Engineer: A tyrosine on a helix of KhpA, a bacterial RNA-binding protein, sits in the middle of the site this nanobody is modelled against.

The target sequence is: MVTMEEELIAYIARALVDRPGEVTVTKSPGEGLEILQLRVASEDVGKVIGKHGRIARALRTLLSASAHASQTRYALEIID

The starting binder is: QVQLVESGGGLVQAGDSLRLSCAASGLTSSDNIMGWFRQAPGREREFVASINRKGRTTYGTDSVKGRFAISRDNAKNTMYLQMNSLKPEDTAVYYCAAVDIEPDDGINLYWGQGTQVTVSS

The two are predicted to dock like this:
């Protein structure tokens, strides 16, 4: 079952990248939190990280705000 | 104060078409994303389609691909979802969503109140 947080990260990423069909988000357990793995095409990594990491930081902030309401902690990993 | 107002929902028969609209106001960033989600009774909200300001589109599942078409009019800040060949399983509340991306690392997510689409057999 895909959670709201997974769909939100995927939604934002797909709209930012050149190859949205290669965007996936998967969830795996970590130590005391859930890890969301955002996979994008190698050419698109810069688009989800952003200049000076600003997009990646904003994604983590949005995810943290959403997780506070759900009471689940998330970490975001960006992979290609 | 971002507002998203959906319209165009209704009751239709299987095989019919509907066009949903989402009028947005207050989006301040030149880099925003609009999209549609839907939630059927007893199910989680699911992604339907998205479109950025350059017109690049994404669709959620193969069941909507080829039947639904998202578009937007940047001058009116209005997004549309053309839904063709509707099926009873498309019955859901359809939500407009917008992501406003600020240069200083602000991402703000906004939701509309939803519009009901009901497809009878």
């Amino acid at each position: 079952m895909v959670t709201m947080e997974e769909e939100l990260i995927a939604y934002i990423a797909r709209a930012l990248v050149d190859r949205p069909g290669e965007v996936t988000v998967t969830k795996s357990p970590g130590e005391g939190l859930e890890i969301l793995q955002l996979r994008v095409a190698s050419e698109d990594v810069g688009k989800v990280i952003g200049k000076h990491g600003r997009i990646a930081r904003a994604l983590r902030t949005l995810l943290s705000a959403s997780a506070h309401a759900s009471q689940t902690r998330y970490a975001l990993e960006i992979i290609d | 104060q971002v507002q998203l107002v959906e319209s165009g929902g209704g009751l239709v028969q299987a095989g019919d078409s509907l066009r949903l609209s989402c009028a947005a106001s207050g989006l301040t960033s030149s880099d925003n994303i609009m999209g549609w989600f839907r939630q059927a009774p007893g199910r989680e909200r699911e992604f339907v389609a998205s479109i950025n300001r350059k017109g690049r589109t994404t669709y959620g599942t193969d069941s909507v691909k080829g039947r639904f078409a998202i578009s937007r009019d940047n001058a009116k800040n209005t997004m549309y979802l053309q839904m063709n060949s509707l099926k009873p399983e498309d019955t859901a509340v359809y939500y407009c969503a917008a992501v406003d991306i600020e240069p200083d690392d602000g991402i703000n997510l906004y939701w509309g109140q939803g519009t009901q689409v009901t497809v009878s057999s």

How do they meet?

Analyst: That tyrosine, target Y11, is surrounded by binder I33, G35, F37, F47, S50, A97 and V99, numbered sequentially rather than by an antibody scheme. CDR3 covers a neighbouring hydrophobic patch, while CDR2 reaches toward the loop around target D18. Every structure and outcome here comes from computation, with nothing measured in an assay. Each variant is compared with the reference, the best design so far.

Engineer: Does R56G/P103D reduce binding to the target?

Analyst: No, predicted binding holds, and the reference stays. In CDR2, R56 forms a salt bridge with target D18, hydrogen-bonds to the V17 backbone and rests against P20. Glycine gives all that up, while binder position 103 only grazes target R54 either way. The arginine's contacts therefore look dispensable.

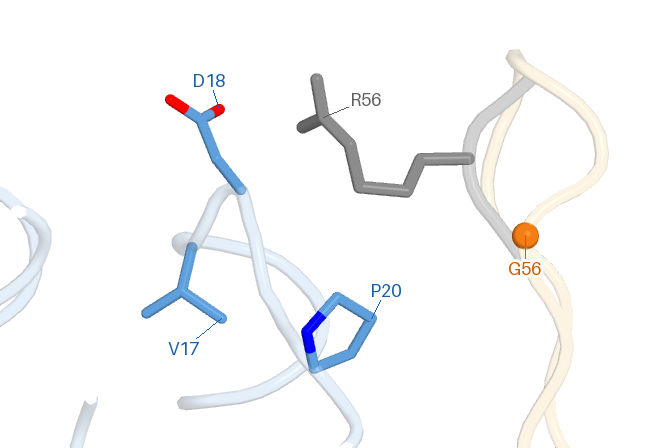
R56G is shown with the old side chain gray, the new residue orange, and target V17, D18 and P20 blue. Here and below, any dashes link polar atoms that lie close in one sampled model; only those that persist from model to model count as bonds in the text.

Engineer: Is the R56Y/A97F/D105Y variant a weaker or stronger partner?

Analyst: Weaker, the prediction suggests, with no reliable pose. In the reference, A97 lies against target Y11, while R56 and D105 pair with target D18 and R57. Phenylalanine may crowd Y11, though both charges also disappear.

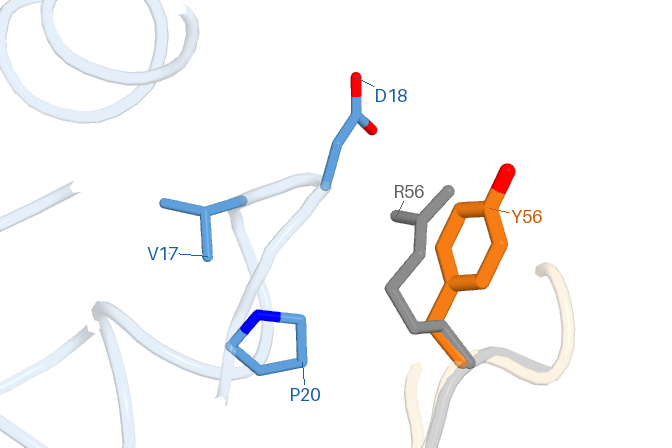
R56Y is laid onto the earlier pose beside target V17, D18 and P20.

Engineer: Does M34V/G35Y/I107V reduce the binder's affinity?

Analyst: Yes, predicted affinity decreases, and the placement is uncertain. G35 in CDR1 has a backbone hydrogen bond to target Y11, which M34 only brushes, and I107 in CDR3 covers target I12, A58 and L59. A ring replacing glycine could obstruct Y11, and valine may underfill the hydrophobic patch.

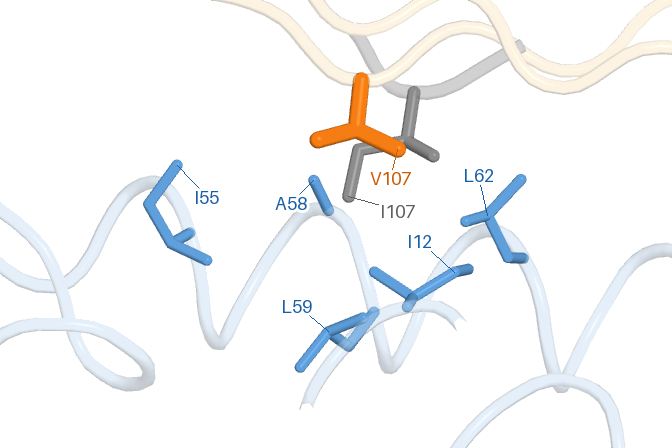
I107V appears with target I12, I55, A58, L59 and L62.

Engineer: Would S50Y/T57L/I101V tighten or loosen the grip?

Analyst: Loosen it, by prediction. Binder S50 touches target Y11, I101 touches target L16, and T57 has no stable contact. The variant cannot be placed confidently, so crowding of Y11 by the new tyrosine is only a possibility.

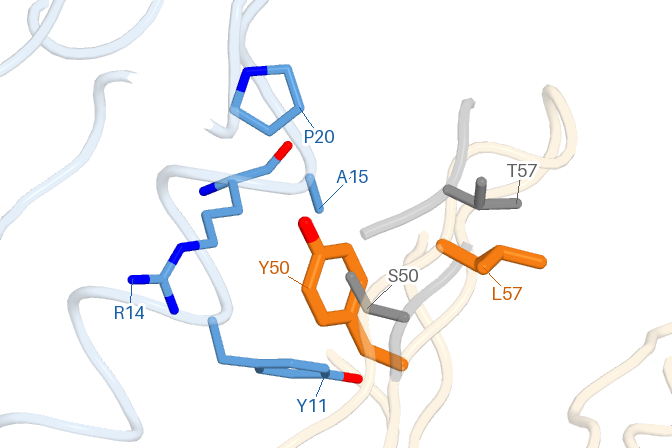
S50Y/T57L appears with target Y11, R14, A15 and P20.

Engineer: Suppose D105V/I107V were present. Would this become a poorer binder?

Analyst: Yes, a poorer one is predicted, without a dependable pose. Valine cannot keep the D105 salt bridge to target R57, and at binder position 107 it offers less surface to target I12, A58 and L59. Either loss could matter.

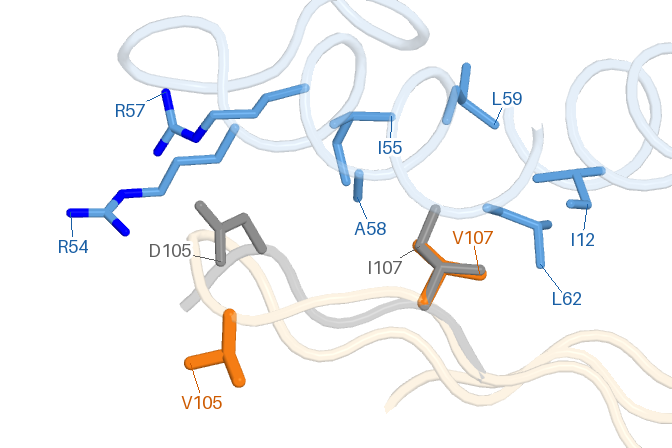
D105V/I107V is laid onto the earlier pose near target I12, R57, A58 and L59.

Engineer: If the N52K/L109F variant were made, would it lose grip?

Analyst: Yes, its modelled grip loosens, and its position is unresolved. N52 in CDR2 hardly reaches target A15, whereas L109 in CDR3 nestles against target L8 and L62. A rigid ring may fit those leucines poorly, but neither mutation is isolated.

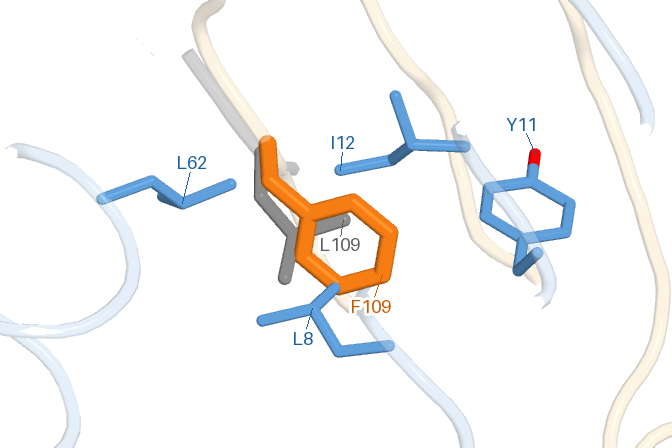
L109F appears with target L8, Y11, I12 and L62.

Engineer: Does N52K/G55S/Y59F reduce binding?

Analyst: No, it increases predicted binding, and this CDR2 variant becomes the reference. K52 presses against target A15 and hydrogen-bonds to the V17 backbone, plausibly thanks to its longer reach. F59 settles on target R14, P20 and G21, where tyrosine had no lasting contact, while S55 stays free. Elsewhere, binder I33 loses target Y11 and V99 loses target I12, while E44 gains a hydrogen bond to the target M4 backbone. N52K also occurs in the previous, weaker variant, so its companions seem to matter.

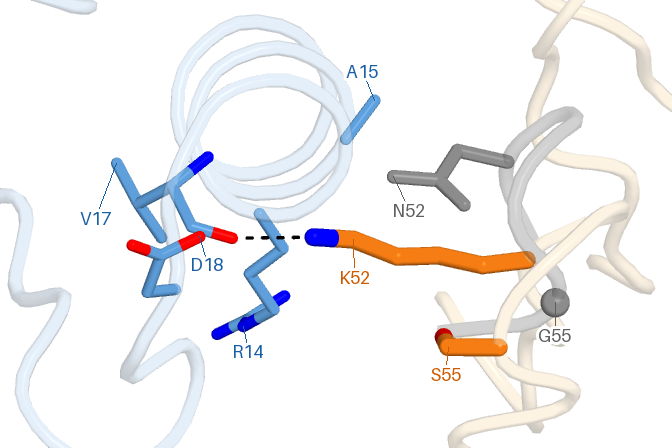
N52K/G55S appears with target R14, A15, V17 and D18.

Engineer: Is K52M/V99M a weaker or stronger partner?

Analyst: Weaker, it appears from the prediction, which gives no firm pose. Methionine lacks the amine that lets K52 donate a hydrogen bond to target V17. Lengthening V99 in CDR3 might also disturb its fit against target Y11.

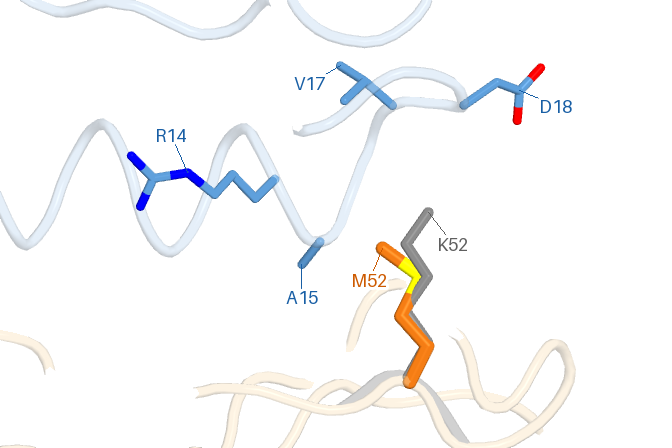
K52M is laid onto the earlier pose beside target R14, A15, V17 and D18.

Engineer: Does K52M/T57F reduce affinity?

Analyst: Yes, computed affinity drops, and the pose is doubtful. Both K52M variants remove the donor to target V17, hinting that this bond is useful. However, binder T57 touches target P20 in the reference, and phenylalanine may be too bulky there.

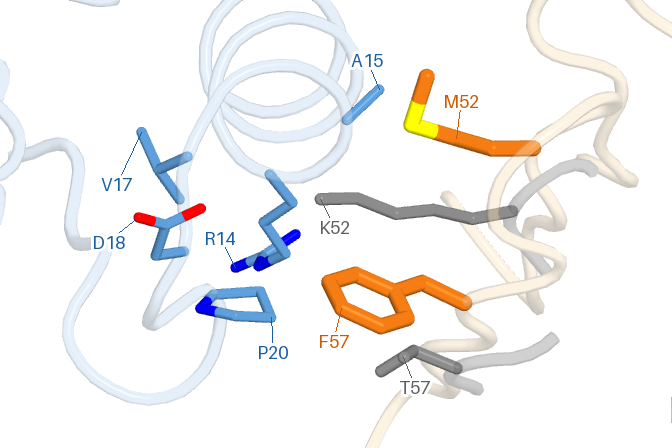
K52M/T57F appears with target A15, V17 and P20.

Engineer: Would G35I/D105E tighten or loosen the grip?

Analyst: Loosen it greatly, the prediction says, leaving no trustworthy arrangement. In this reference, D105 lies against target R54 and I55 and forms a salt bridge with R54. Glutamate keeps the charge, so I suspect the branched side chain replacing G35 beside target Y11.

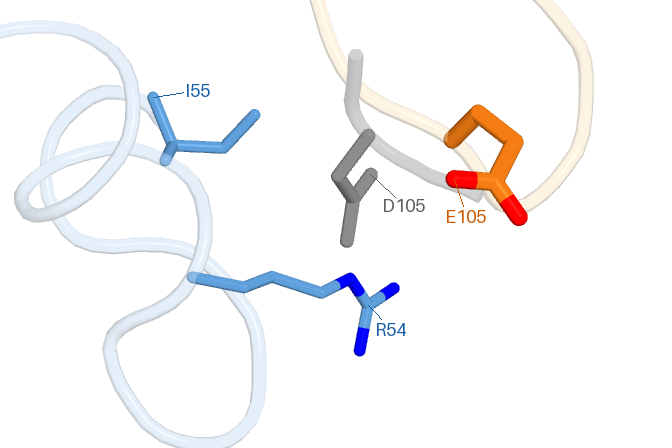
D105E is laid onto the earlier pose beside target R54 and I55.

Engineer: Suppose S50G/A97V were present. Would the binder be poorer?

Analyst: Yes, far poorer in the prediction, with no settled pose. Both original residues touch target Y11. Glycine removes a small supporting side chain and valine adds branching, so the pair may misshape the pocket around the ring.

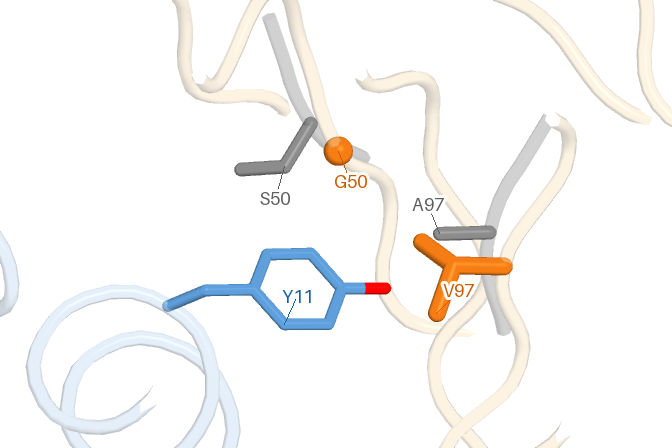
S50G/A97V appears with target Y11.

Engineer: If M34A/V99L/D105Q were made, would it lose grip?

Analyst: Yes, its grip is expected to loosen. Binder M34 skims target Y11, V99 leans on it, and D105 pairs with target R54. Glutamine removes that charge, and alanine may weaken the nanobody's core, but without a credible pose the cause stays open.

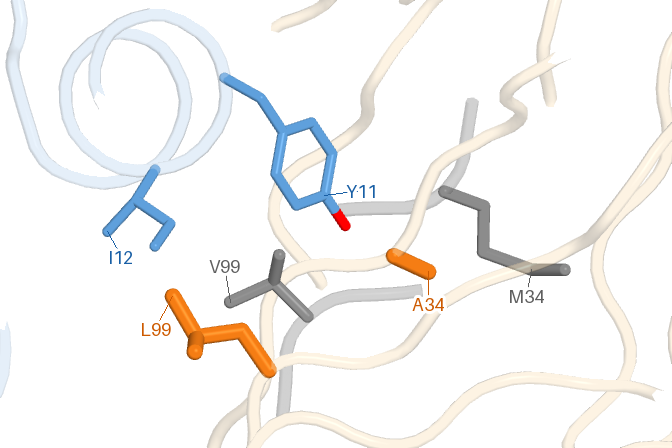
M34A/V99L appears with target Y11 and I12.

Engineer: Does G35F/F59N reduce binding?

Analyst: Yes, predicted binding falls sharply, and no clear pose emerges. Asparagine replaces the ring covering target R14, P20 and G21, while phenylalanine adds bulk beside target Y11. Tyrosine, isoleucine and phenylalanine at binder position 35 all accompany losses, suggesting that Y11 needs the space glycine leaves.

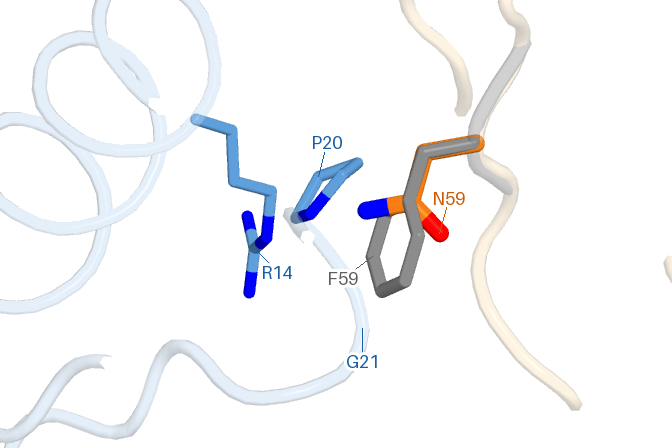
F59N is laid onto the earlier pose beside target R14, P20 and G21.

Engineer: Is I33A/V99L a weaker or stronger partner?

Analyst: Stronger, by prediction, and it becomes the reference. L99 keeps valine's contact with target Y11 and also reaches I12. In CDR1, A33 only grazes target Y11 and A15, where isoleucine rested on A15, and binder W111 loses target L8. Leucine's reach may help, but V99L also belongs to a weaker variant, so any benefit seems to depend on its companions.

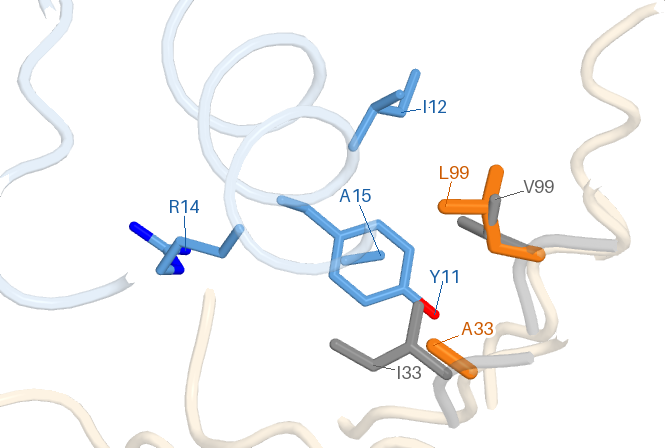
I33A/V99L appears with target Y11, I12, R14 and A15.

Engineer: Does R56G/L109E reduce affinity?

Analyst: No, computed affinity increases, and both mutations carry forward. Binder position 56 has no stable contact before or after, and E109 lies against target L8 as leucine does. Binder F37 gains target M4, while A97 loses its backbone hydrogen bond to target Y11. These contacts do not readily explain the gain.

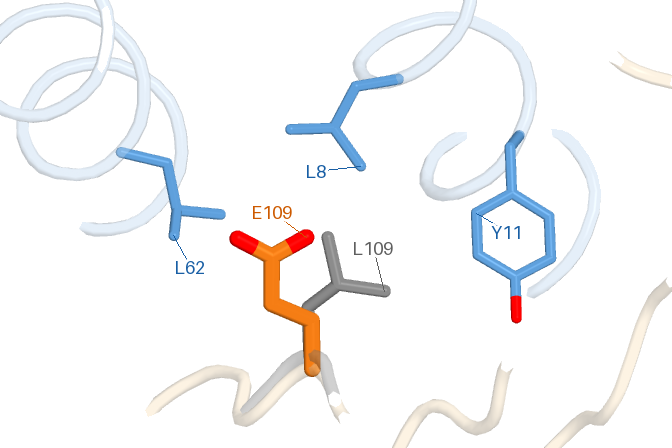
L109E appears with target L8, Y11 and L62.

Engineer: Would D31I/R53W/E102D tighten or loosen the grip?

Analyst: Tighten it, as modelled, making this the reference. None of these positions, one in each CDR, holds a steady target contact before or after. Binder A33 now settles against target A15, and F47 trades packing against target R14 for E7. The effect may be indirect, perhaps through loop shape.

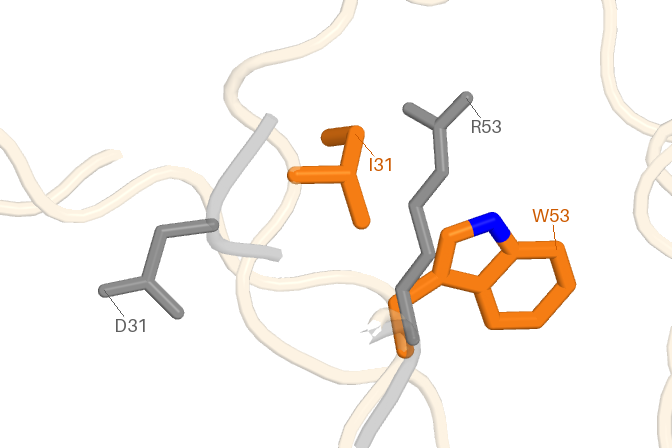
D31I/R53W is shown with the old binder laid onto the new pose and no target residue close enough to draw.

Engineer: Suppose L99F/I107L were present. Would this be a poorer binder?

Analyst: Yes, a much poorer one is predicted, with no convincing placement. L99 meets target Y11 and I12, and I107 meets target I12, A58 and L59. Both replacements remain hydrophobic, which suggests that size and branching matter on this patch.

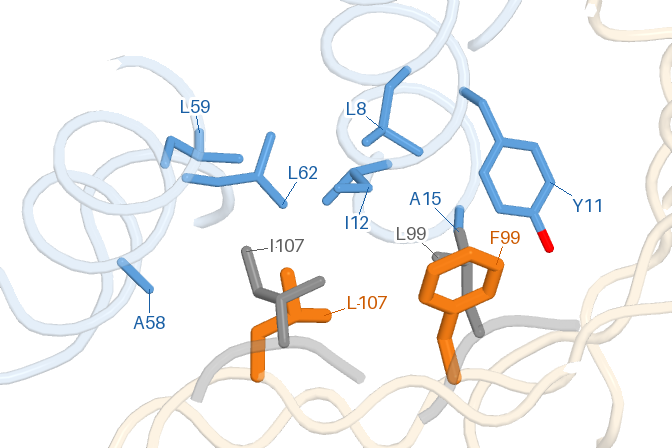
L99F/I107L appears with target Y11, I12, A58 and L59.

Engineer: If F59R/I101Y/P103L were made, would it lose grip?

Analyst: Yes, its predicted grip loosens greatly. R59 still touches target R14 and P20 but puts a positive charge beside R14. Y101 keeps target L16 and hydrogen-bonds to the A15 backbone. L103 engages target K47 and K51, where proline only brushes R54 and I55. Meanwhile, binder A33, F37 and I107 lose target A15, M4 and I12, respectively. Repulsion and lost packing may outweigh the new contacts.

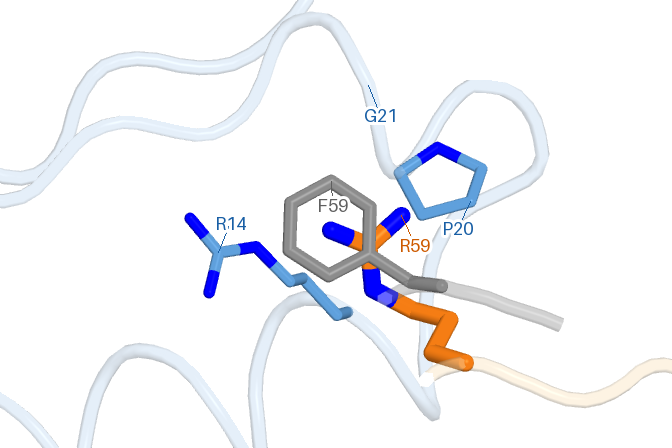
F59R appears with target R14, P20 and G21.

Engineer: Which design comes out best overall?

Analyst: The one combining N52K/G55S/Y59F, I33A/V99L, R56G/L109E and D31I/R53W/E102D. It is predicted to bind far better than the start, with a confidently modelled interface.

Its sequence is: QVQLVESGGGLVQAGDSLRLSCAASGLTSSINAMGWFRQAPGREREFVASIKWKSGTTFGTDSVKGRFAISRDNAKNTMYLQMNSLKPEDTAVYYCAALDIDPDDGINEYWGQGTQVTVSS

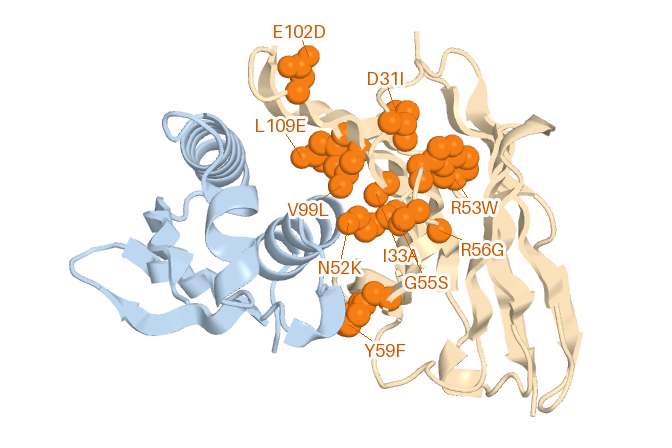
The final complex shows the target pale blue, the binder pale orange, and side chains that differ from the start as orange spheres.

Engineer: What does this target want from a binder?

Analyst: The predictions favor a pocket for target Y11, with aromatic F37 and F47, small S50 and A97, and room left by G35. Beside it, they favor aliphatic L99, I101 and I107 over target I12, L16, A58 and L59. In CDR2, they favor a long hydrogen-bond donor, K52, reaching the target V17 backbone, and a nonpolar ring, F59, over target R14, P20 and G21. Framework F37, E44, R45 and W111 hold target M4, and an acidic CDR3 residue, D104 in the final design, pairs with target R54.

Because the mutations come in groups, individual preferences remain inferences. The predictions argue against bulk at binder positions 35, 50 and 97, methionine at 52, replacing D105, shortening or reshaping I107, and placing positive charge next to target R14.